Designing an antibody Fv against a molybdopterin synthase sulfur carrier subunit

The target is the molybdopterin synthase sulfur carrier subunit from Thermodesulfobacteriota; the sequence may be one domain of it.

Target sequence: MGLLFMALKVFLSSTLRKYYPGYESSAGIDFHLEEGTSVAALLRNLKIPQKWVKIVMVDGVNAAFDHPLEGNERVAFFPPVGGG

Starting antibody Fv, heavy and light chains: VH: DVQLQESGPSLVKPSQTLSLTCSVTGDSIDNRAWSWIRKFPGNRLEYMGYVFDEEFLLYNPSLKSRISITRDTSKNQYYLDLNSVTTEDTATYYCANGLPSYWGQGTLVTVSA VL: DIVLTQSPATLSVTPGNSVSLSCRASQSVYSKVHWYQQKSHESPRLLIKYASTLESGIPSRFRGRGRGTRFRLSINSVETEDFGMYFCQQILNETRTFGGGTKLEIK

Every structure and every outcome below is computed by a structure prediction model, and none has been checked at the bench. Antibody residues are numbered sequentially along each chain.

What happens when the starting design, our first reference, takes the mutations heavy G98S/light N93G, one in CDR-H3 and one in CDR-L3?

Result: The candidate is predicted to bind more tightly, and it becomes the new reference. Heavy G98 has only marginal contact with target G60 and V61, whereas the side chain of S98 hydrogen-bonds to the backbone of G60. Light residue 93 has no steady target contact before or after. Serine's hydroxyl offers polarity that glycine lacks, which probably helps, though the two mutations are not tested apart.

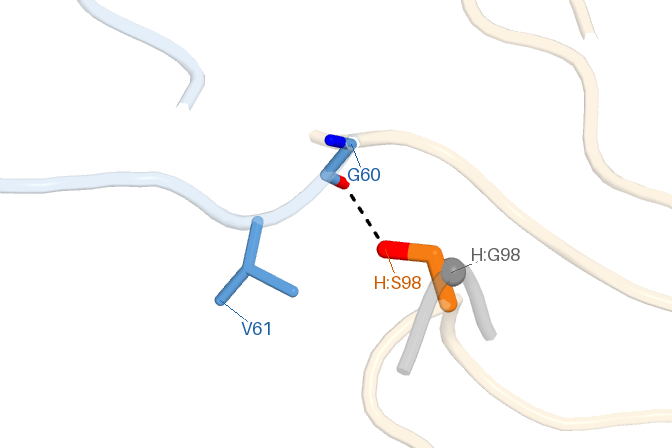
Heavy G98S in close-up, with the old side chain in gray, the new one in orange and target residues G60 and V61 in blue. Only one of the repeated predictions is pictured each time, with dashes for its possible hydrogen bonds; only those that persist from model to model count as bonds in the text.

How does the reference respond to heavy Y50S/heavy F56W, both in CDR-H2?

Result: This candidate is predicted to bind far more weakly, so the reference stays. Heavy Y50 rests against target G60, and S50 loses that contact. W56 keeps the neighbors of F56, namely target M57, A76 and F78, and adds G60. Light L92 also lets go of target N72. The contacts suggest that serine is too small to fill the space at heavy 50, but the pairing leaves tryptophan's share unknown.

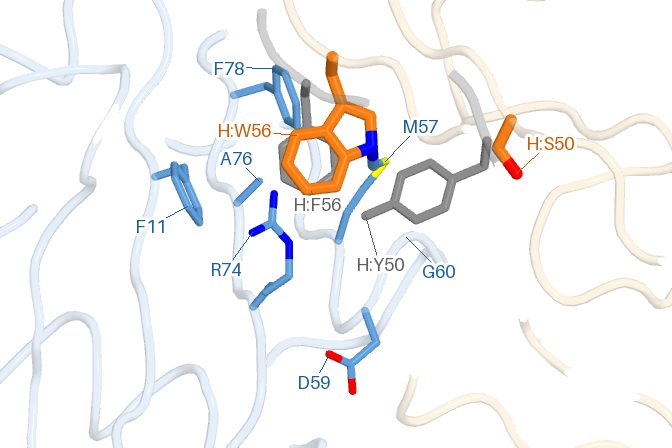
Heavy F56W and heavy Y50S, shown with target residues F11, M57, D59, G60, R74, A76 and F78.

Can heavy N31Q in CDR-H1 and heavy L99I in CDR-H3 improve on the reference?

Result: Affinity is expected to stay about the same, and the reference is kept. Heavy residue 31 holds target N62 through its own backbone, and Q31 does so just as N31 does. I99 still sits against target V61, as L99 does. Isoleucine is as greasy as leucine and similar in size, so an even outcome seems reasonable.

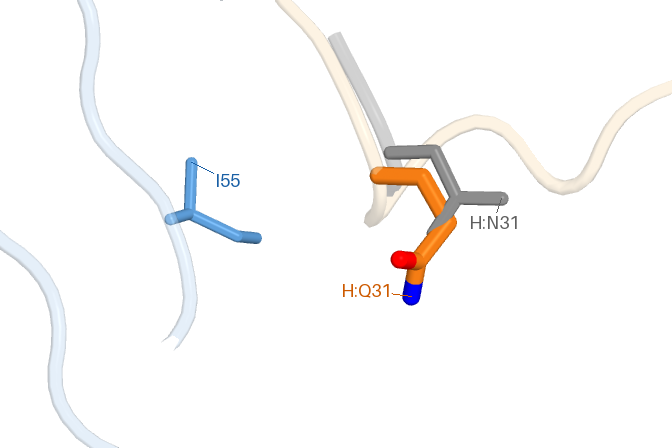
Heavy N31Q, shown with target residue I55.

What do heavy L57W, in CDR-H2, and light L92M, in CDR-L3, do together?

Result: Nothing much: the candidate is predicted to bind about as tightly as the reference, which is not replaced. Heavy L57 only grazes target R74, and W57 has no steady contact at all. Light M92 covers target M6 and N72 just as L92 does. One hydrophobic side chain stands in for another there, which probably explains the small effect.

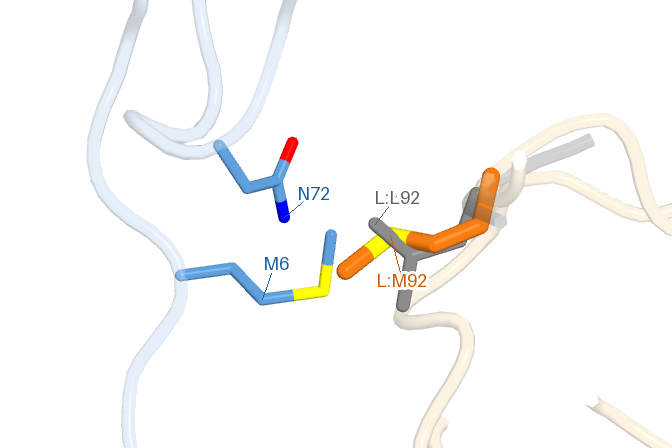
Light L92M, shown with target residues M6 and N72.

Does the reference gain or lose from heavy N31S in CDR-H1 with heavy E55D in CDR-H2?

Result: Neither, as predicted affinity is essentially unchanged and the reference carries on. The backbone of heavy S31 still hydrogen-bonds to target N62. D55 keeps the salt bridge that E55 forms with target R17, presumably because the negative charge survives the shorter side chain. A hydrogen bond from the backbone of light S31 to target E70 disappears, with no visible penalty.

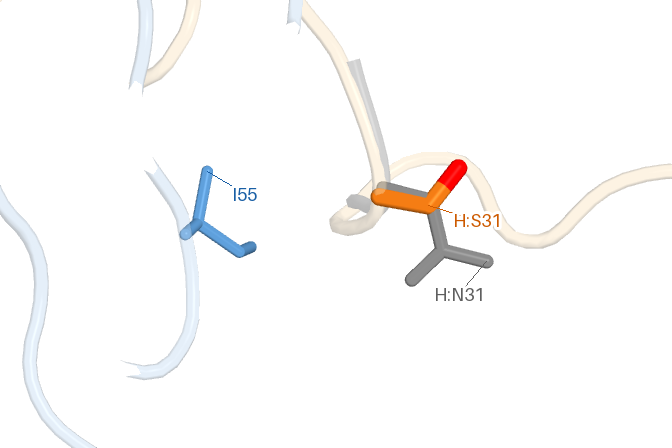
Heavy N31S, shown with target residue I55.

What if the reference takes heavy D53M, in CDR-H2, and light R96K, in CDR-L3?

Result: The pair is expected to reduce affinity by a large margin, and it is not carried forward. Heavy D53 makes slight contact with target F78, and M53 rests against it more fully. On the light chain, the side chain of R96 hydrogen-bonds to the backbone of target D59, while K96 has no steady contact. That lost bond is a plausible cause, since lysine keeps the positive charge but not the interaction. Even so, the loss of a negative charge at heavy 53 could matter too.

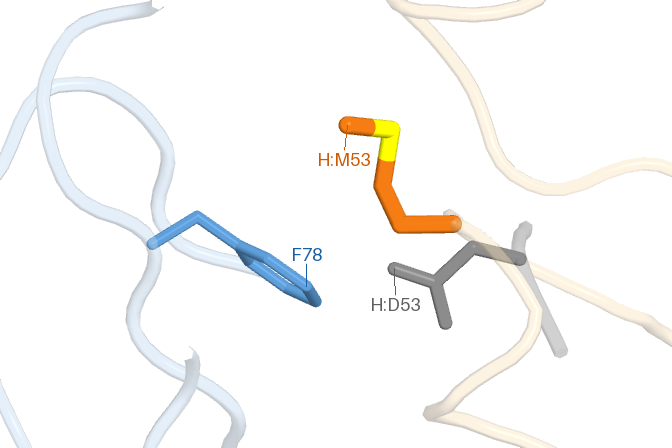
Heavy D53M, shown with target residue F78.

How does the reference fare with heavy F56Y, in CDR-H2, and light L92S, in CDR-L3?

Result: The combination is predicted to bind more tightly and becomes the new reference. Heavy F56 lies against target M57, A76 and F78. Y56 keeps all three, also touches F11, G60 and R74, and its side chain hydrogen-bonds to the backbone of G60 and R74. Light S92 trades the contacts of L92 with target M6 and N72 for a hydrogen bond to N72. Nearby, heavy Y50 gains a hydrogen bond to target R74, while light K32 loses a salt bridge with target E70. Tyrosine keeps an aromatic ring and adds a hydroxyl, which likely contributes, but light L92S may share the credit.

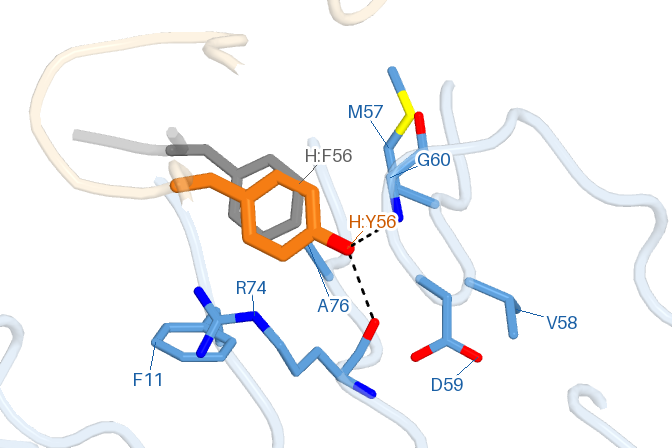
Heavy F56Y, shown with target residues F11, M57, V58, D59, G60, R74 and A76.

Where do heavy Y50M, in CDR-H2, and light Y30K, in CDR-L1, leave the new reference?

Result: In place, because the candidate is predicted to bind about equally well. Heavy M50 stays against target G60 but gives up D59 and the hydrogen bond to R74. The side chain of light K30 gains a hydrogen bond to the backbone of target E70 and stays beside E70 and N72. Heavy E55 drops its salt bridge with target R17 and hydrogen-bonds to S13 and S14 instead. Gains and losses may roughly cancel, though the contacts alone do not prove it.

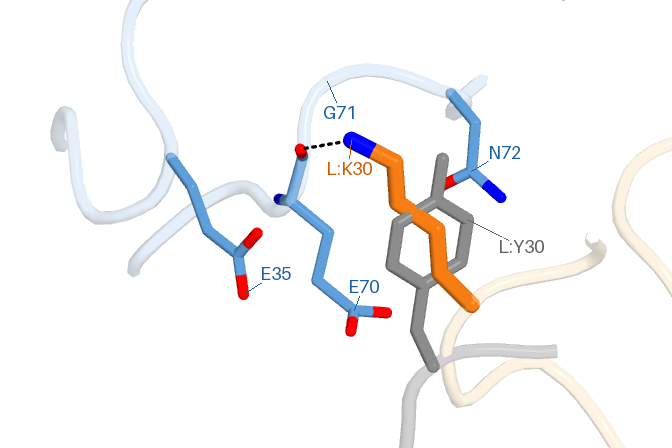
Light Y30K, shown with target residues E35, E70, G71 and N72.

What is the effect of heavy S98L/heavy L99M, side by side in CDR-H3?

Result: The candidate is predicted to bind more weakly, and the reference stands. Heavy S98 touches target G60 and hydrogen-bonds to its backbone, while L98 has no steady contact. M99 remains against target V61, as L99 does. Heavy Y50 also loses its contacts with target D59 and R74. Leucine cannot form a side-chain hydrogen bond, so position 98 is the likelier source of the drop, though the pair is not separated.

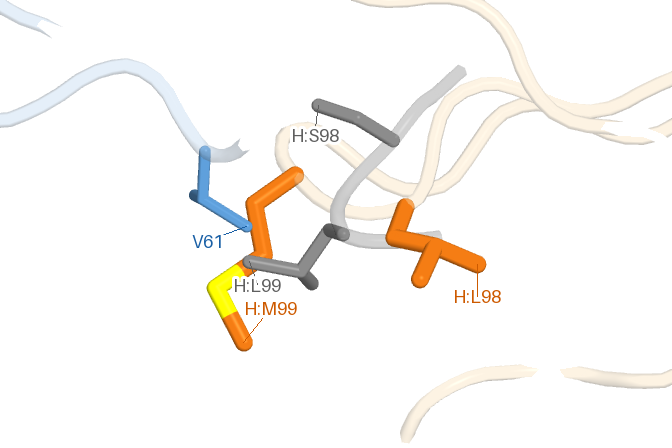
Heavy S98L and heavy L99M, with the old binder laid onto the new pose and target residue V61 shown.

Can the reference accommodate heavy L99V, in CDR-H3, and light S31R, in CDR-L1?

Result: Not without a cost, as the pair is expected to reduce affinity and is set aside. Heavy V99 still meets target V61. Light S31 hydrogen-bonds to target E70 through both its backbone and its side chain, but R31 makes only fleeting contact there. Arginine's charge is opposite to that of E70, yet no salt bridge appears. Heavy Y50 also loses its hydrogen bond to target R74. The missing bonds to E70 probably count, although valine's part is not isolated.

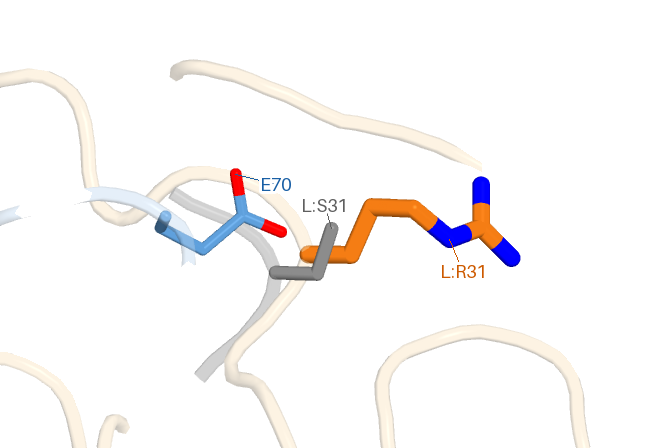
Light S31R, shown with target residue E70.

What follows from heavy Y56L, in CDR-H2, with light Y50F, in CDR-L2?

Result: Weaker predicted binding, so the reference is retained. Heavy Y56 touches target F11, M57, G60, R74, A76 and F78 and hydrogen-bonds to the backbone of G60 and R74. L56 keeps only M57 and F78. Light Y50 has slight contact with target V61, and F50 has none that is steady. Leucine has neither the ring nor the hydroxyl of tyrosine, which likely explains much of the decline, with a smaller doubt over light Y50F.

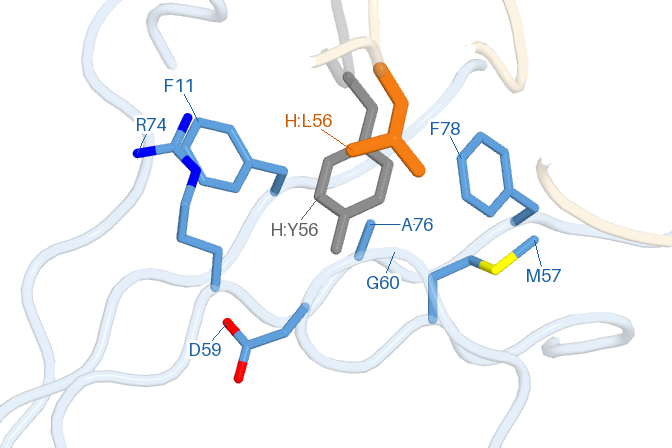
Heavy Y56L, shown with target residues F11, M57, D59, G60, R74, A76 and F78.

How does the CDR-L3 pair light S92R/light G93A change the reference?

Result: It is predicted to bind more weakly and is not adopted. Light S92 hydrogen-bonds to target N72, whereas R92 only brushes M6. Light G93 shares a backbone-to-backbone hydrogen bond with N72, and A93 does not. Both links to N72 therefore vanish together. The larger arginine may fit poorly where a small polar residue sits, but the contacts cannot say which mutation does more harm.

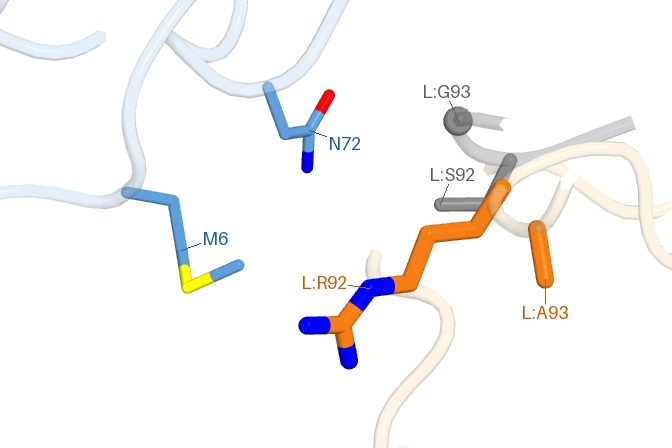
Light S92R and light G93A, shown with target residues M6 and N72.

What if heavy S98K, in CDR-H3, joins light S92R, in CDR-L3?

Result: Affinity is expected to fall sharply, and the reference remains. The model does not settle on a trustworthy arrangement for this candidate, so its new contacts cannot be read. What is at stake is clear from the reference: the bond from heavy S98 to the backbone of target G60, and the one from light S92 to target N72. Both replacements are long and positively charged, which may suit these spots badly, but that remains a guess.

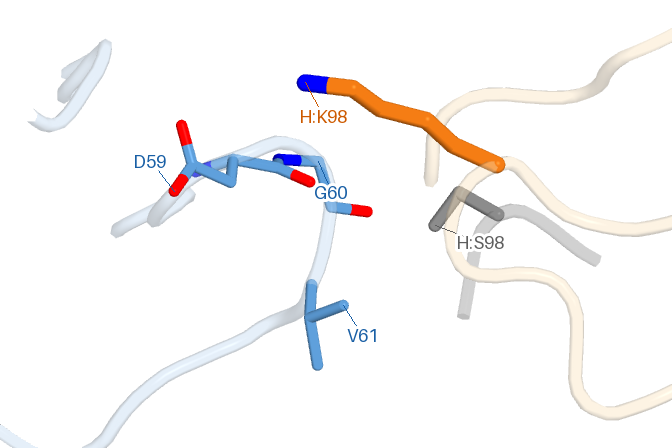
Heavy S98K, shown with target residues D59, G60 and V61.

What do light K32E, in CDR-L1, and light S92L, in CDR-L3, do to the reference?

Result: The candidate is predicted to bind far more weakly, and the reference is unchanged. Again the predicted arrangement is too uncertain to interpret. In the reference, light K32 forms salt bridges with target D59 and E73, and its side chain hydrogen-bonds to the backbone of G71. Glutamate would put a negative charge among acidic residues, so repulsion is a likely factor. Leucine at light 92 also lacks serine's polar group, and its share is unknown.

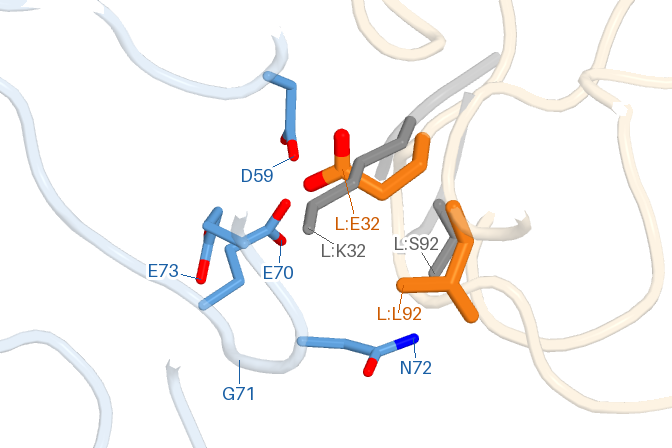
Light K32E and light S92L, with the variant laid onto the earlier design's pose and target residues D59, E70, G71, N72 and E73 shown.

Do light S92V and light E94R, both in CDR-L3, alter the outlook for the reference?

Result: They do, for the worse: the pair is expected to reduce affinity and is dropped. Light E94 forms a salt bridge with target R74, while R94 brings a like charge close to it. V92 makes only slight contact with target N72, where S92 has a hydrogen bond. Charge repulsion at light 94 is a likely reason, with the change at light 92 a possible second one.

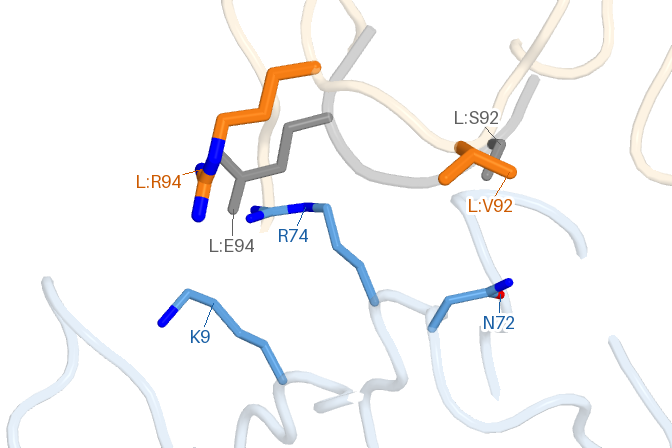
Light E94R and light S92V, shown with target residues K9, N72 and R74.

The overall best is therefore the reference that carries heavy G98S/heavy F56Y/light N93G/light L92S. It is predicted to bind far more tightly than the starting design, and the model is confident in its interface.

Final design, heavy and light chains: VH: DVQLQESGPSLVKPSQTLSLTCSVTGDSIDNRAWSWIRKFPGNRLEYMGYVFDEEYLLYNPSLKSRISITRDTSKNQYYLDLNSVTTEDTATYYCANSLPSYWGQGTLVTVSA VL: DIVLTQSPATLSVTPGNSVSLSCRASQSVYSKVHWYQQKSHESPRLLIKYASTLESGIPSRFRGRGRGTRFRLSINSVETEDFGMYFCQQISGETRTFGGGTKLEIK

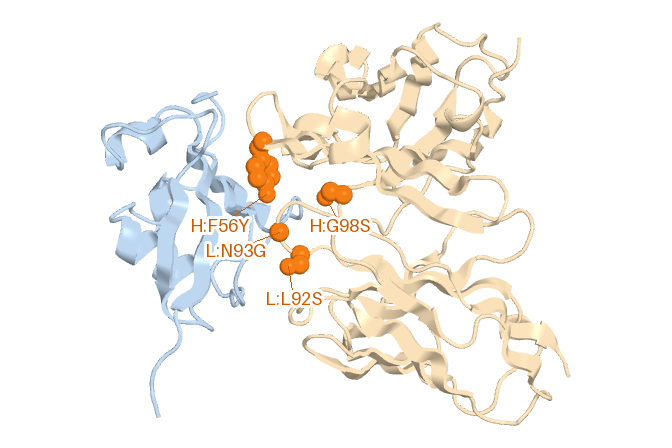
The whole final complex, with the target in pale blue, the binder in pale orange and the side chains that differ from the start as orange spheres.

What does this target want from a binder? On the heavy chain, the predictions favor tyrosine at 56, where a ring meets a greasy patch including target M57 and F78 and a hydroxyl adds polar bonds. Heavy 50 seems to need a side chain large enough to reach target G60: methionine holds level, while serine appears in a much weaker pair. Heavy 98 favors small and polar serine over leucine or lysine, though each was tried with a partner. Heavy 99 needs a hydrophobic residue against target V61, and isoleucine serves as well as leucine. Heavy 55 suits an acid facing target R17, and heavy 31 tolerates change because its backbone does the work.

On the light chain, the predictions favor serine at 31 near target E70, a positive charge at 32 facing D59 and E73, and a negative one at 94 facing R74. At light 92, serine is favored in the final setting, where arginine, leucine and valine all appear in weaker pairs. Glycine at light 93 and arginine at light 96 are worth keeping, with less certainty. Above all, avoid placing like charges together, and avoid trading a small polar contact for bulk.